The starting design was a 66-residue helical minibinder, modelled with its first and third helices lying against the target, an ankyrin repeat domain-containing protein. All structures and binding changes described here were computed, and none was observed experimentally.

Target sequence: MYAAQTASFGEFLDAYDPSQPNAEVNGRSVLMGALTNVDPGARSAIANRLLDDGADATTAHDGVNALHVLLGSAHLAPELEAPLLRRLLDDGADVNAVAEGYGTPLQLLMSQFAYTDETLAPFYDVLFARGDLDLLMTGAFGKSAYALAVKTRRRQGLRARMERYLAVHGIGIPSVL

Starting design: MSDEGYAGMDVIAEAMALMQKYIDEGENFDKEEAKKISRKFAEKKLKSKKDIDEYMKWFENYLKEQ

Computed backbone of the complex, before any changes:
């Protein structure tokens, strides 16, 4: 694996053995390494190629899974990357994984201060299509993603999606958050 | 483990912690100290001035809106 954070798709291919899509380097799968790429286009192309070849989307290291790394990237391109998010989820990545210090993948995503709810909408569309999204489970700071959204003025579009999701699934909102 | 691949996540996690501290402390929260801490952390973890400036612009706007 060359410098995974900065590799182009071509540079990845030069080092890649397609018969070993689940290879590990220093305890991190090649897929997790690809998700650290700073360029959304390269990240998506490399990750999709690995998944085509049978890479395990459920991989996790110290509670951090593929969804944390994707949604916690310094550079997001939600329209470009929403298909990859959907694919990781379809292939079994845990949408509700909690990583110490980072929370759930949604908690990490909603803390991306540089991005509005409108810009993040393609990611939200994928996440909220899931029947298993747990908006009320405890994550970062002993709080649920819903509790954080209630207190975050820039996340009221996300909060509205959360409230619709809870209503559609028959889940009551706790009176104490 | 310090992992440069997680630099974006680490910056976001620091911002989450400061945001939660702001919520918990209310009027006692030192916004100017929080800006200084966030800039130093972003400068350590992010590689480009553009990324650092963009992060700080949104962080400062977030604090003003709260």
């Amino acid at each position: 694996m060359y410098a995974a954070q900065t590799a182009s798709f071509g540079e990845f291919l030069d080092a890649y053995d397609p018969s070993q899509p689940n290879a590990e380097v220093n305890g991190r799968s090649v897929l997790m390494g690809a998700l650290t790429n700073v360029d959304p286009g390269a990240r998506s192309a490399i990750a999709n190629r690995l998944l085509d070849d049978g890479a395990d989307a459920t991989t996790a290291h110290d509670g951090v899974n593929a969804l944390h790394v994707l949604l916690g990237s310094a550079h997001l391109a939600p329209e470009l990357e929403a298909p990859l998010l959907r694919r990781l989820l379809d292939d079994g990545a845990d949408v509700n994984a909690v990583a110490e210090g980072y929370g759930t993948p949604l908690q990490l995503l909603m803390s991306q201060f540089a991005y509005t709810d409108e810009t993040l909408a393609p990611f939200y569309d994928v996440l909220f299509a899931r029947g298993d999204l747990d908006l009320l489970m405890t994550g970062a700071f002993g709080k649920s993603a819903y509790a954080l959204a209630v207190k975050t003025r820039r996340r009221q579009g996300l909060r509205a999606r959360m409230e619709r999701y809870l209503a559609v699934h028959g889940i009551g909102i706790p009176s104490v958050l | 483990m310090s992992d440069e691949g997680y630099a974006g996540m680490d910056v976001i996690a620091e911002a989450m912690a400061l945001m939660q501290k702001y919520i918990d402390e209310g009027e006692n929260f030192d916004k100017e100290e929080a800006k200084k801490i966030s800039r130093k952390f972003a400068e350590k973890k992010l590689k480009s001035k553009k990324d650092i400036d963009e992060y700080m612009k949104w962080f400062e706007n977030y604090l003003k809106e709260q």

On binder helix 1, M9, I12 and M16 covered a largely nonpolar target surface that included V69, L108 and F141, while D10 hydrogen-bonded to target Y102. Target F113 was surrounded by A15 and M19 from helix 1 and W58, F59 and Y62 from helix 3. Near the ends of the binder, D3 and E65 formed salt bridges with target R28 and R154, respectively. Each variant was built on, and compared with, the best design up to that point, called the current lead.

With A15S, predicted binding stayed about where it was. Both alanine and serine at this helix 1 position rested against target F113, and the added hydroxyl found no hydrogen-bond partner on the target. The starting design remained the current lead.

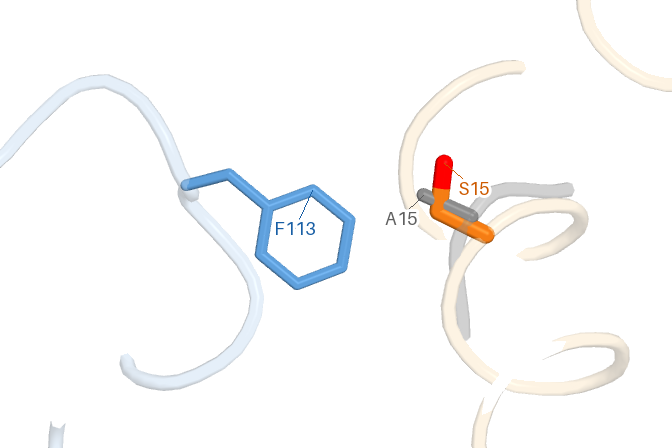
A15S beside target F113, with the old side chain in gray, the new one in orange and the target in blue. The close-ups each come from a single predicted structure, whose polar contacts are dashed; the text goes by what most predictions agree on, which may be fewer bonds.

The sequence containing M16L+A17K was predicted to bind more tightly and became the current lead. On helix 1, L16 kept methionine's contacts with target Q107 and F141 but gave up L108 and S111, while K17, like alanine, lay against target F141. Nearby, binder M19 reached target T152, and binder Q20 gained target L148 and a hydrogen bond to the A140 backbone. The helix may have settled better along this stretch, though neither mutation was tested alone.

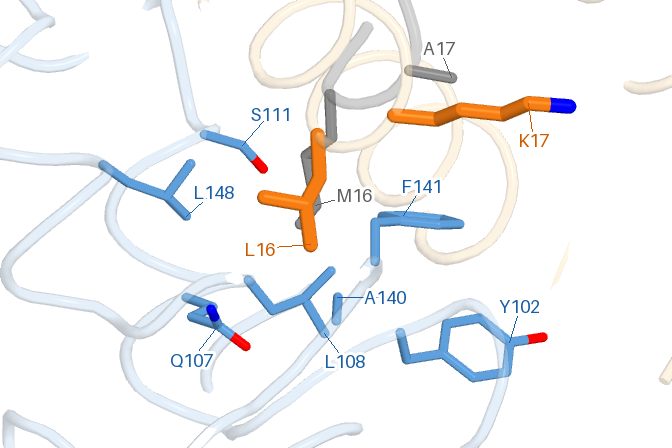
M16L+A17K with target Q107, L108, S111, F141 and their neighbors.

A15N versus the current lead: far stronger predicted binding. Asparagine preserved alanine's contact with target F113 and also reached target S111, hydrogen-bonding to its backbone. Its amide probably satisfied a polar group that the shorter serine had been unable to reach from helix 1. The mutation was carried forward.

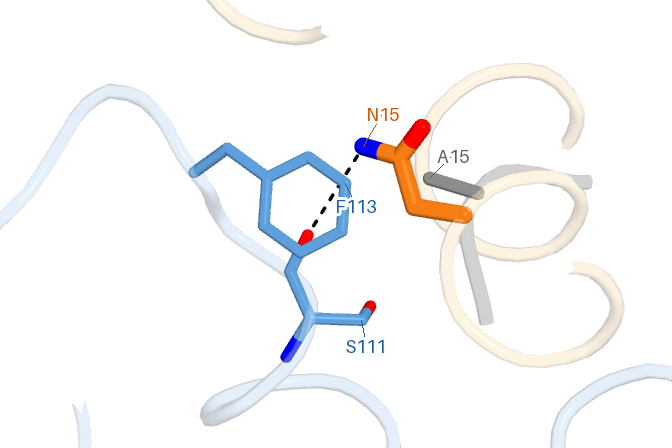
A15N with target S111 and F113.

Computed affinity after G5T+K17F was greatly reduced, and the pair was dropped. In the binder's N-terminal loop, T5 only grazed target Q5 and T36, as glycine had. On helix 1, F17 took over lysine's contact with target F141, and L16 regained target S111. These small differences did not explain the loss.

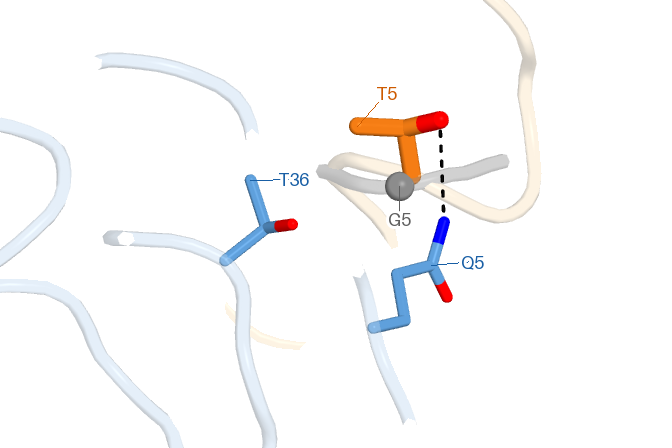
G5T near target Q5 and T36.

With K17T+Y62F, modelled binding went down sharply. The short threonine on helix 1 scarcely reached target F141, against which lysine had lain. On helix 3, F62 still met target F113 without the tyrosine hydroxyl, but binder Q66 lost its hydrogen bond to the backbone of target K151. Either mutation could have been responsible, and neither was kept.

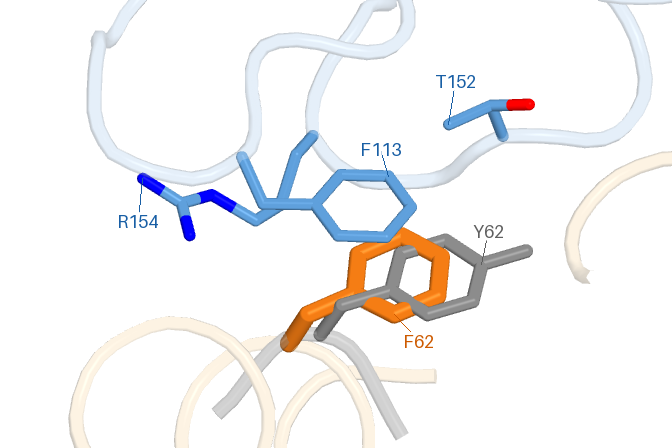
Y62F with target F113, T152 and R154.

The sequence containing D3E+Y62M was predicted to bind far more loosely and was set aside. In the current lead, loop residue D3 paired with target R28, and Y62 on helix 3 leaned on target F113. The variant could not be placed reliably on the target, so the fate of those contacts was unknown.

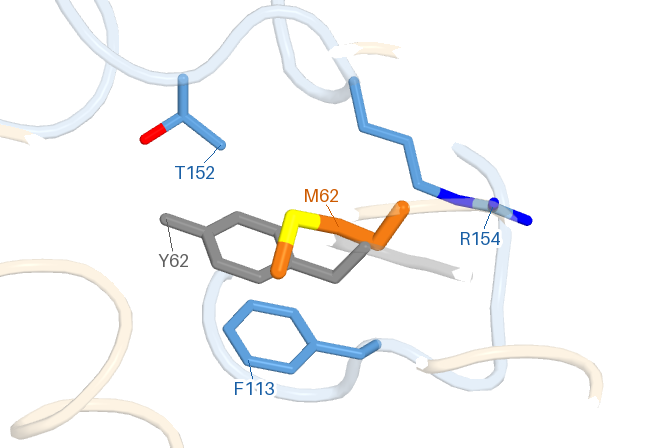
Y62M with target F113, T152 and R154.

G5F+M9I+I12V versus the current lead: much weaker in the model. Loop residue F5 spread over target Q5, R28, M32, G33 and T36, and V12 on helix 1 kept isoleucine's contacts. However, binder I9 lost methionine's contacts with target H68 and L108, and binder Y6 traded target T36 and V69 for M32. A branched residue may have filled methionine's site poorly, or the new ring may have displaced the loop.

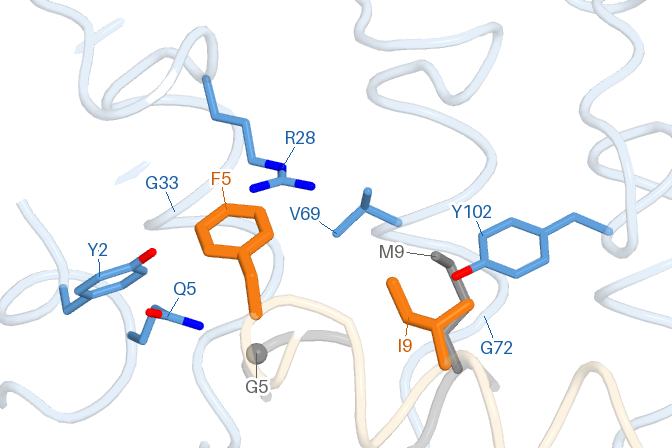
M9I and G5F with target Q5, R28, G33, V69, G72 and Y102.

Predicted affinity after E4D+W58Y was improved, and this variant became the current lead. Whereas E4 had only brushed target Q5, D4 made a backbone hydrogen bond with target R28, although in the same loop D3 lost its salt bridge and Y6 left target V64. On helix 3, Y58 covered target F113 and A114 as tryptophan had, suggesting that a smaller ring sufficed. Binder I12 also regained target S111. The benefit could not be assigned to either mutation.

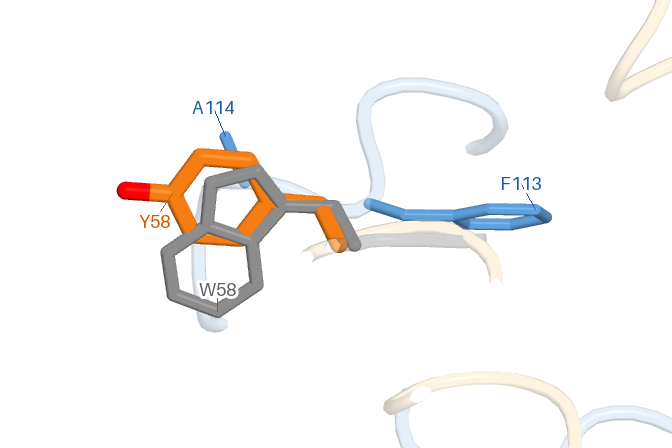
W58Y with target F113 and A114.

With G8I+Q66E, computed binding held roughly steady, and the current lead stood. I8 gave helix 1 a contact with target A74, which glycine had hardly reached. At the binder's C-terminus, E66 touched target T152 and R153 and hydrogen-bonded to the backbone of R153 and R154, in place of K151 and R153. Losses elsewhere, including the bond from binder D4 to target R28, may have offset these additions.

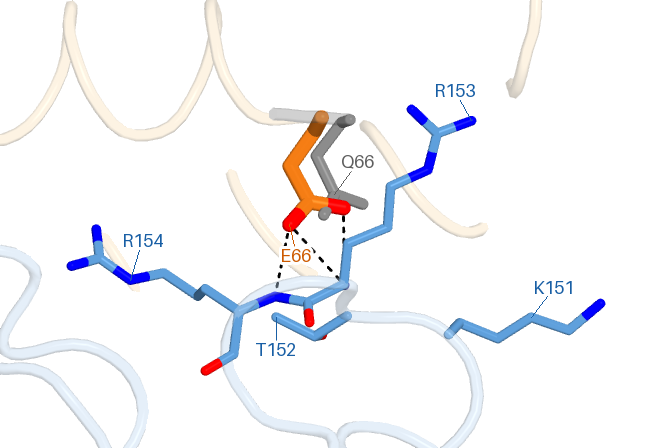
Q66E with target K151, T152, R153 and R154.

The sequence containing Y58E+N61Y bound more loosely in the model and was not retained. On helix 3, E58 still touched target F113 and A114, but placed a charge where an aromatic ring had covered nonpolar surface. Binder Y61, unlike asparagine, lay against target R154, while binder E65 lost its salt bridge to that arginine. Both effects were plausible costs.

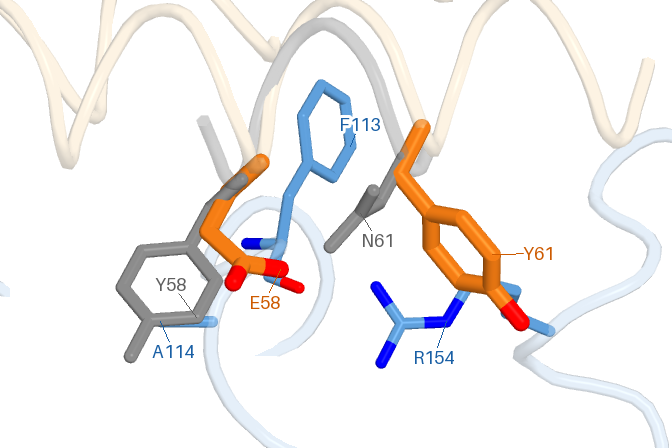
Y58E+N61Y with target F113, A114 and R154.

I23A versus the current lead: about equivalent in predicted binding. Shortening this helix 1 side chain preserved contact with target K151 but gave up K143 and L148. Binder Q20 may have compensated, since it picked up target L148 and a hydrogen bond to the A140 backbone. The current lead was unchanged.

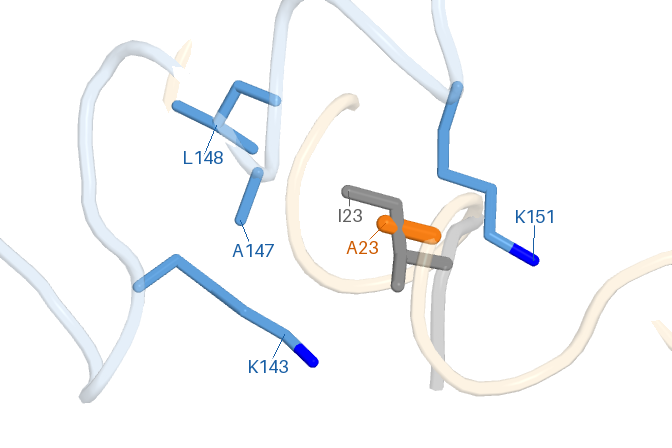
I23A with target K143, A147, L148 and K151.

Modelled affinity after Y6K+M19I was greatly reduced, and both mutations were discarded. The binder's loop tyrosine had rested on target T36 and V69, whereas lysine merely skimmed target Y102. On helix 1, I19 kept target S111, F113 and L148 but no longer reached T152, and M9 lost target V69. Removing the ring and shortening the reach at position 19 probably loosened two separate patches.

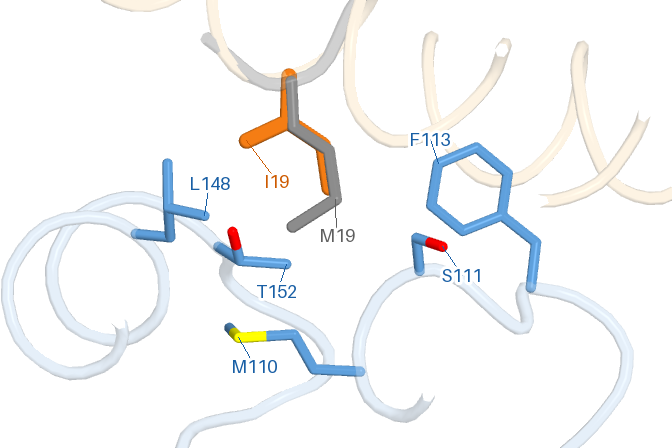
M19I with target M110, S111, F113, L148 and T152.

With L16H+N61E, predicted binding went down. On helix 1, histidine kept target Q107 and exchanged leucine's contacts with Y102 and A140 for F141 and a hydrogen bond to S111. That bond may not have repaid the cost of burying a polar ring. Position 61 on helix 3 had no lasting target contact before or after, although an effect of its new charge could not be excluded.

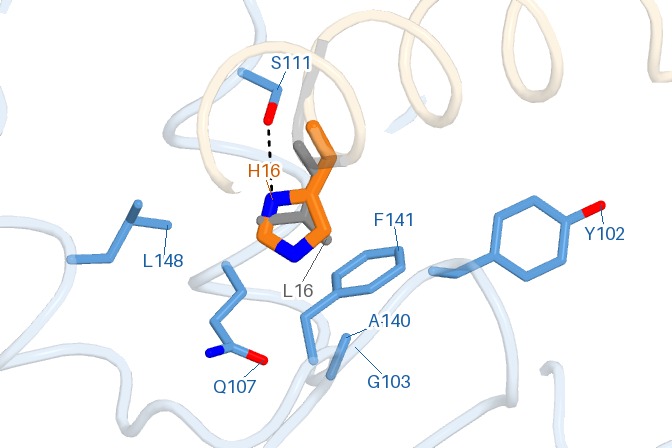
L16H with target Y102, Q107, S111, A140, F141 and their neighbors.

The sequence containing N15S+Y62E was computed to bind more loosely. On helix 1, serine lost asparagine's hydrogen bond to the target S111 backbone, consistent with a need for longer reach. On helix 3, E62 stayed against target F113 and added R154 and a hydrogen bond to the R153 backbone. These gains apparently fell short, particularly as binder M9 and M19 also shed contacts.

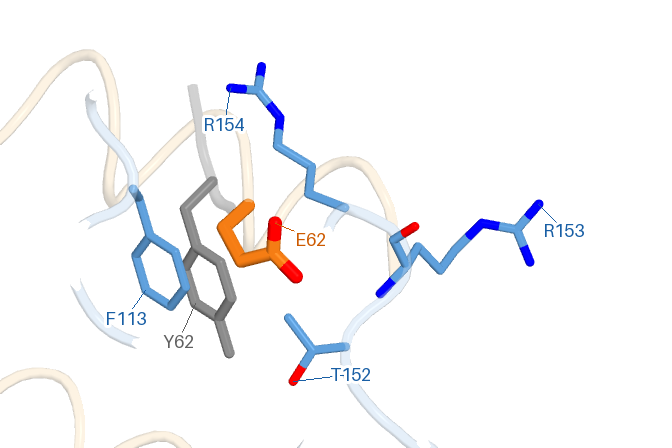
Y62E with target F113, T152, R153 and R154.

N15Q+M19V+I23W versus the current lead: weaker predicted binding. All three lay on helix 1. Q15 retained an amide but missed the target S111 backbone, suggesting that it was too long, and the small V19 kept only target F113 among methionine's partners. Binder W23 left target K143 and L148, gaining T152 and a hydrogen bond to the K151 backbone. The set was not carried forward.

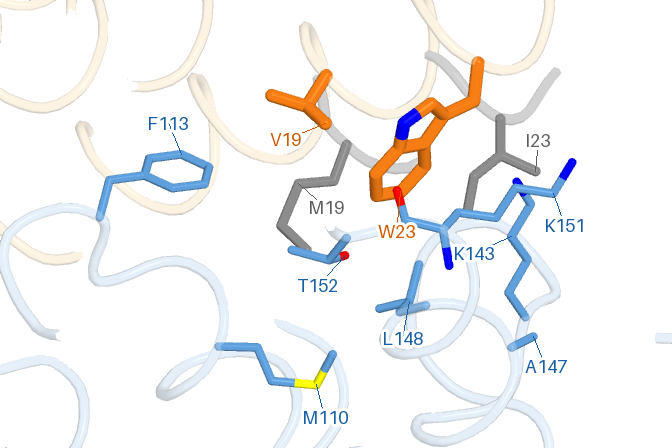
I23W and M19V with target F113, K143, L148, K151, T152 and their neighbors.

Expected affinity after D4L+D10W was greatly reduced. In the current lead, loop residue D4 made a backbone hydrogen bond with target R28, and D10 on helix 1 hydrogen-bonded to target Y102. Bulky hydrophobic groups may have suited these polar sites poorly, but no dependable bound structure emerged to show this.

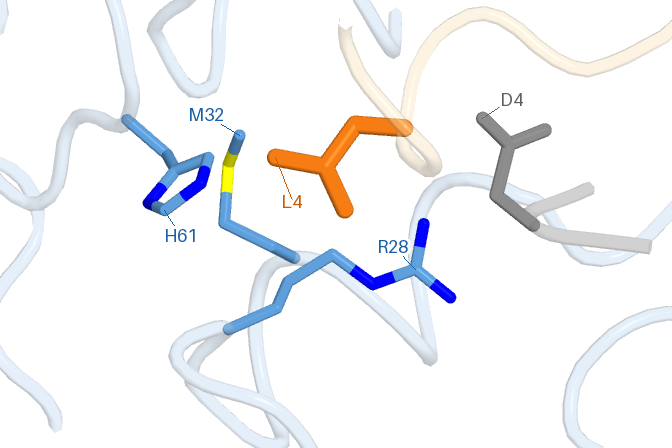
D4L laid onto the earlier design's pose, near target R28, M32 and H61.

With G5Y+Q66V, modelled binding fell, and the current lead again stood. Where glycine had made little contact, loop residue Y5 met target Y2, Q5, R28 and T36 and hydrogen-bonded to the G33 backbone. However, binder D4 lost its bond to target R28, and the terminal valine, lacking a polar side chain, gave up glutamine's bonds to the backbone of target K151 and R153. The losses seemingly outweighed the added surface.

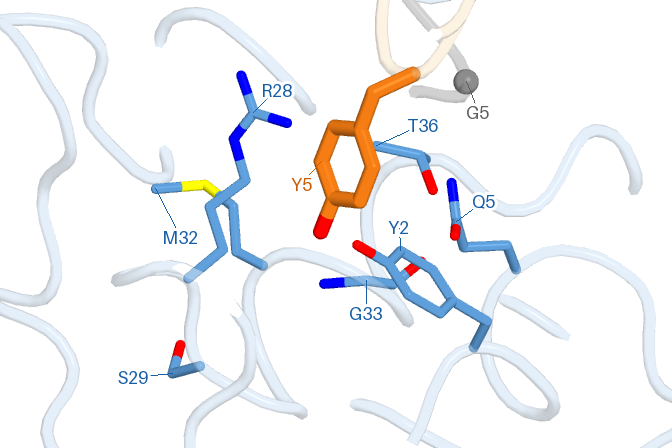
G5Y with target Y2, Q5, R28, G33, T36 and their neighbors.

The sequence containing G8I+Q20S+I23A was predicted to bind more tightly and became the current lead. Along helix 1, I8 added contact with target A74, S20 stayed against target F141 and formed a hydrogen bond to K143 that glutamine had lacked, and A23 kept target K143 and K151 while releasing L148. I23A alone and G8I alongside Q66E had made little difference, which pointed to Q20S or to the combination. Two smaller side chains may have given target K143 room to settle.

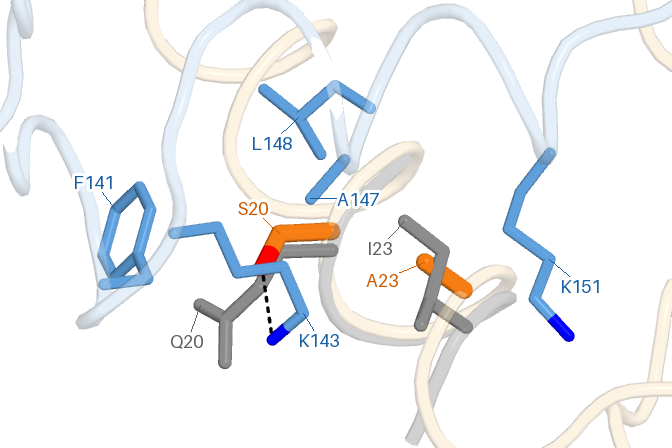
I23A and Q20S with target F141, K143, A147, L148 and K151.

This last variant was the best overall. It carried E4D+G8I+A15N+M16L+A17K+Q20S+I23A+W58Y and was predicted to bind far better than the starting design, with a confidently modelled interface.

Final design: MSDDGYAIMDVIAENLKLMSKYADEGENFDKEEAKKISRKFAEKKLKSKKDIDEYMKYFENYLKEQ

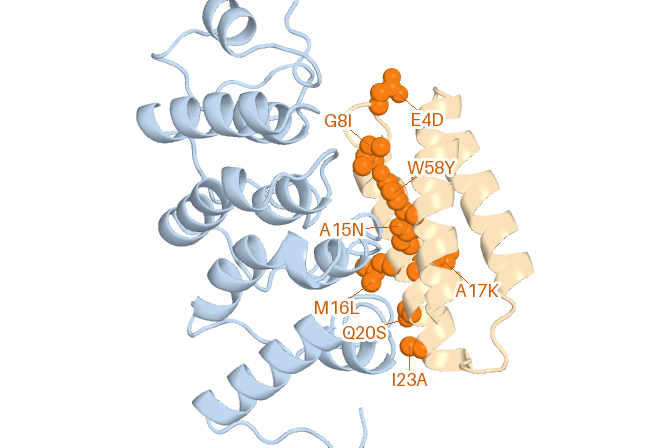
The final complex, with the target in pale blue, the binder in pale orange and side chains that differ from the start as orange spheres.

Taken together, the predictions favored a largely nonpolar face on binder helix 1, with M9, I12, L16 and M19, interspersed with polar groups of matching reach. The clearest preference, isolated by a single mutation, was for asparagine at binder position 15, bonded to the target S111 backbone. Other preferences were inferred from combined mutations or from the final structure. Aromatic residues at binder positions 58, 59 and 62 enclosed target F113, binder Y6 covered target T36 and V69, and binder K17 lay against target F141. Small residues suited binder positions 20 and 23. Polar links completed the interface, from binder D10 to target Y102, binder S20 and D24 to target K143, binder E65 to target R154, and binder Q66 to the target backbone.

The predictions disfavored variants that put branched residues in place of binder M9 or M19, shortened or lengthened N15, introduced histidine at 16, exchanged the aromatics at 6, 58 or 62 for charged residues, or made positions 4, 10 or 66 hydrophobic. Every variant replacing binder G5, K17 or Y62 also fared worse, though always alongside other mutations. Added contacts from a bulky side chain generally did not improve predicted binding when existing packing or hydrogen bonds were lost at the same time.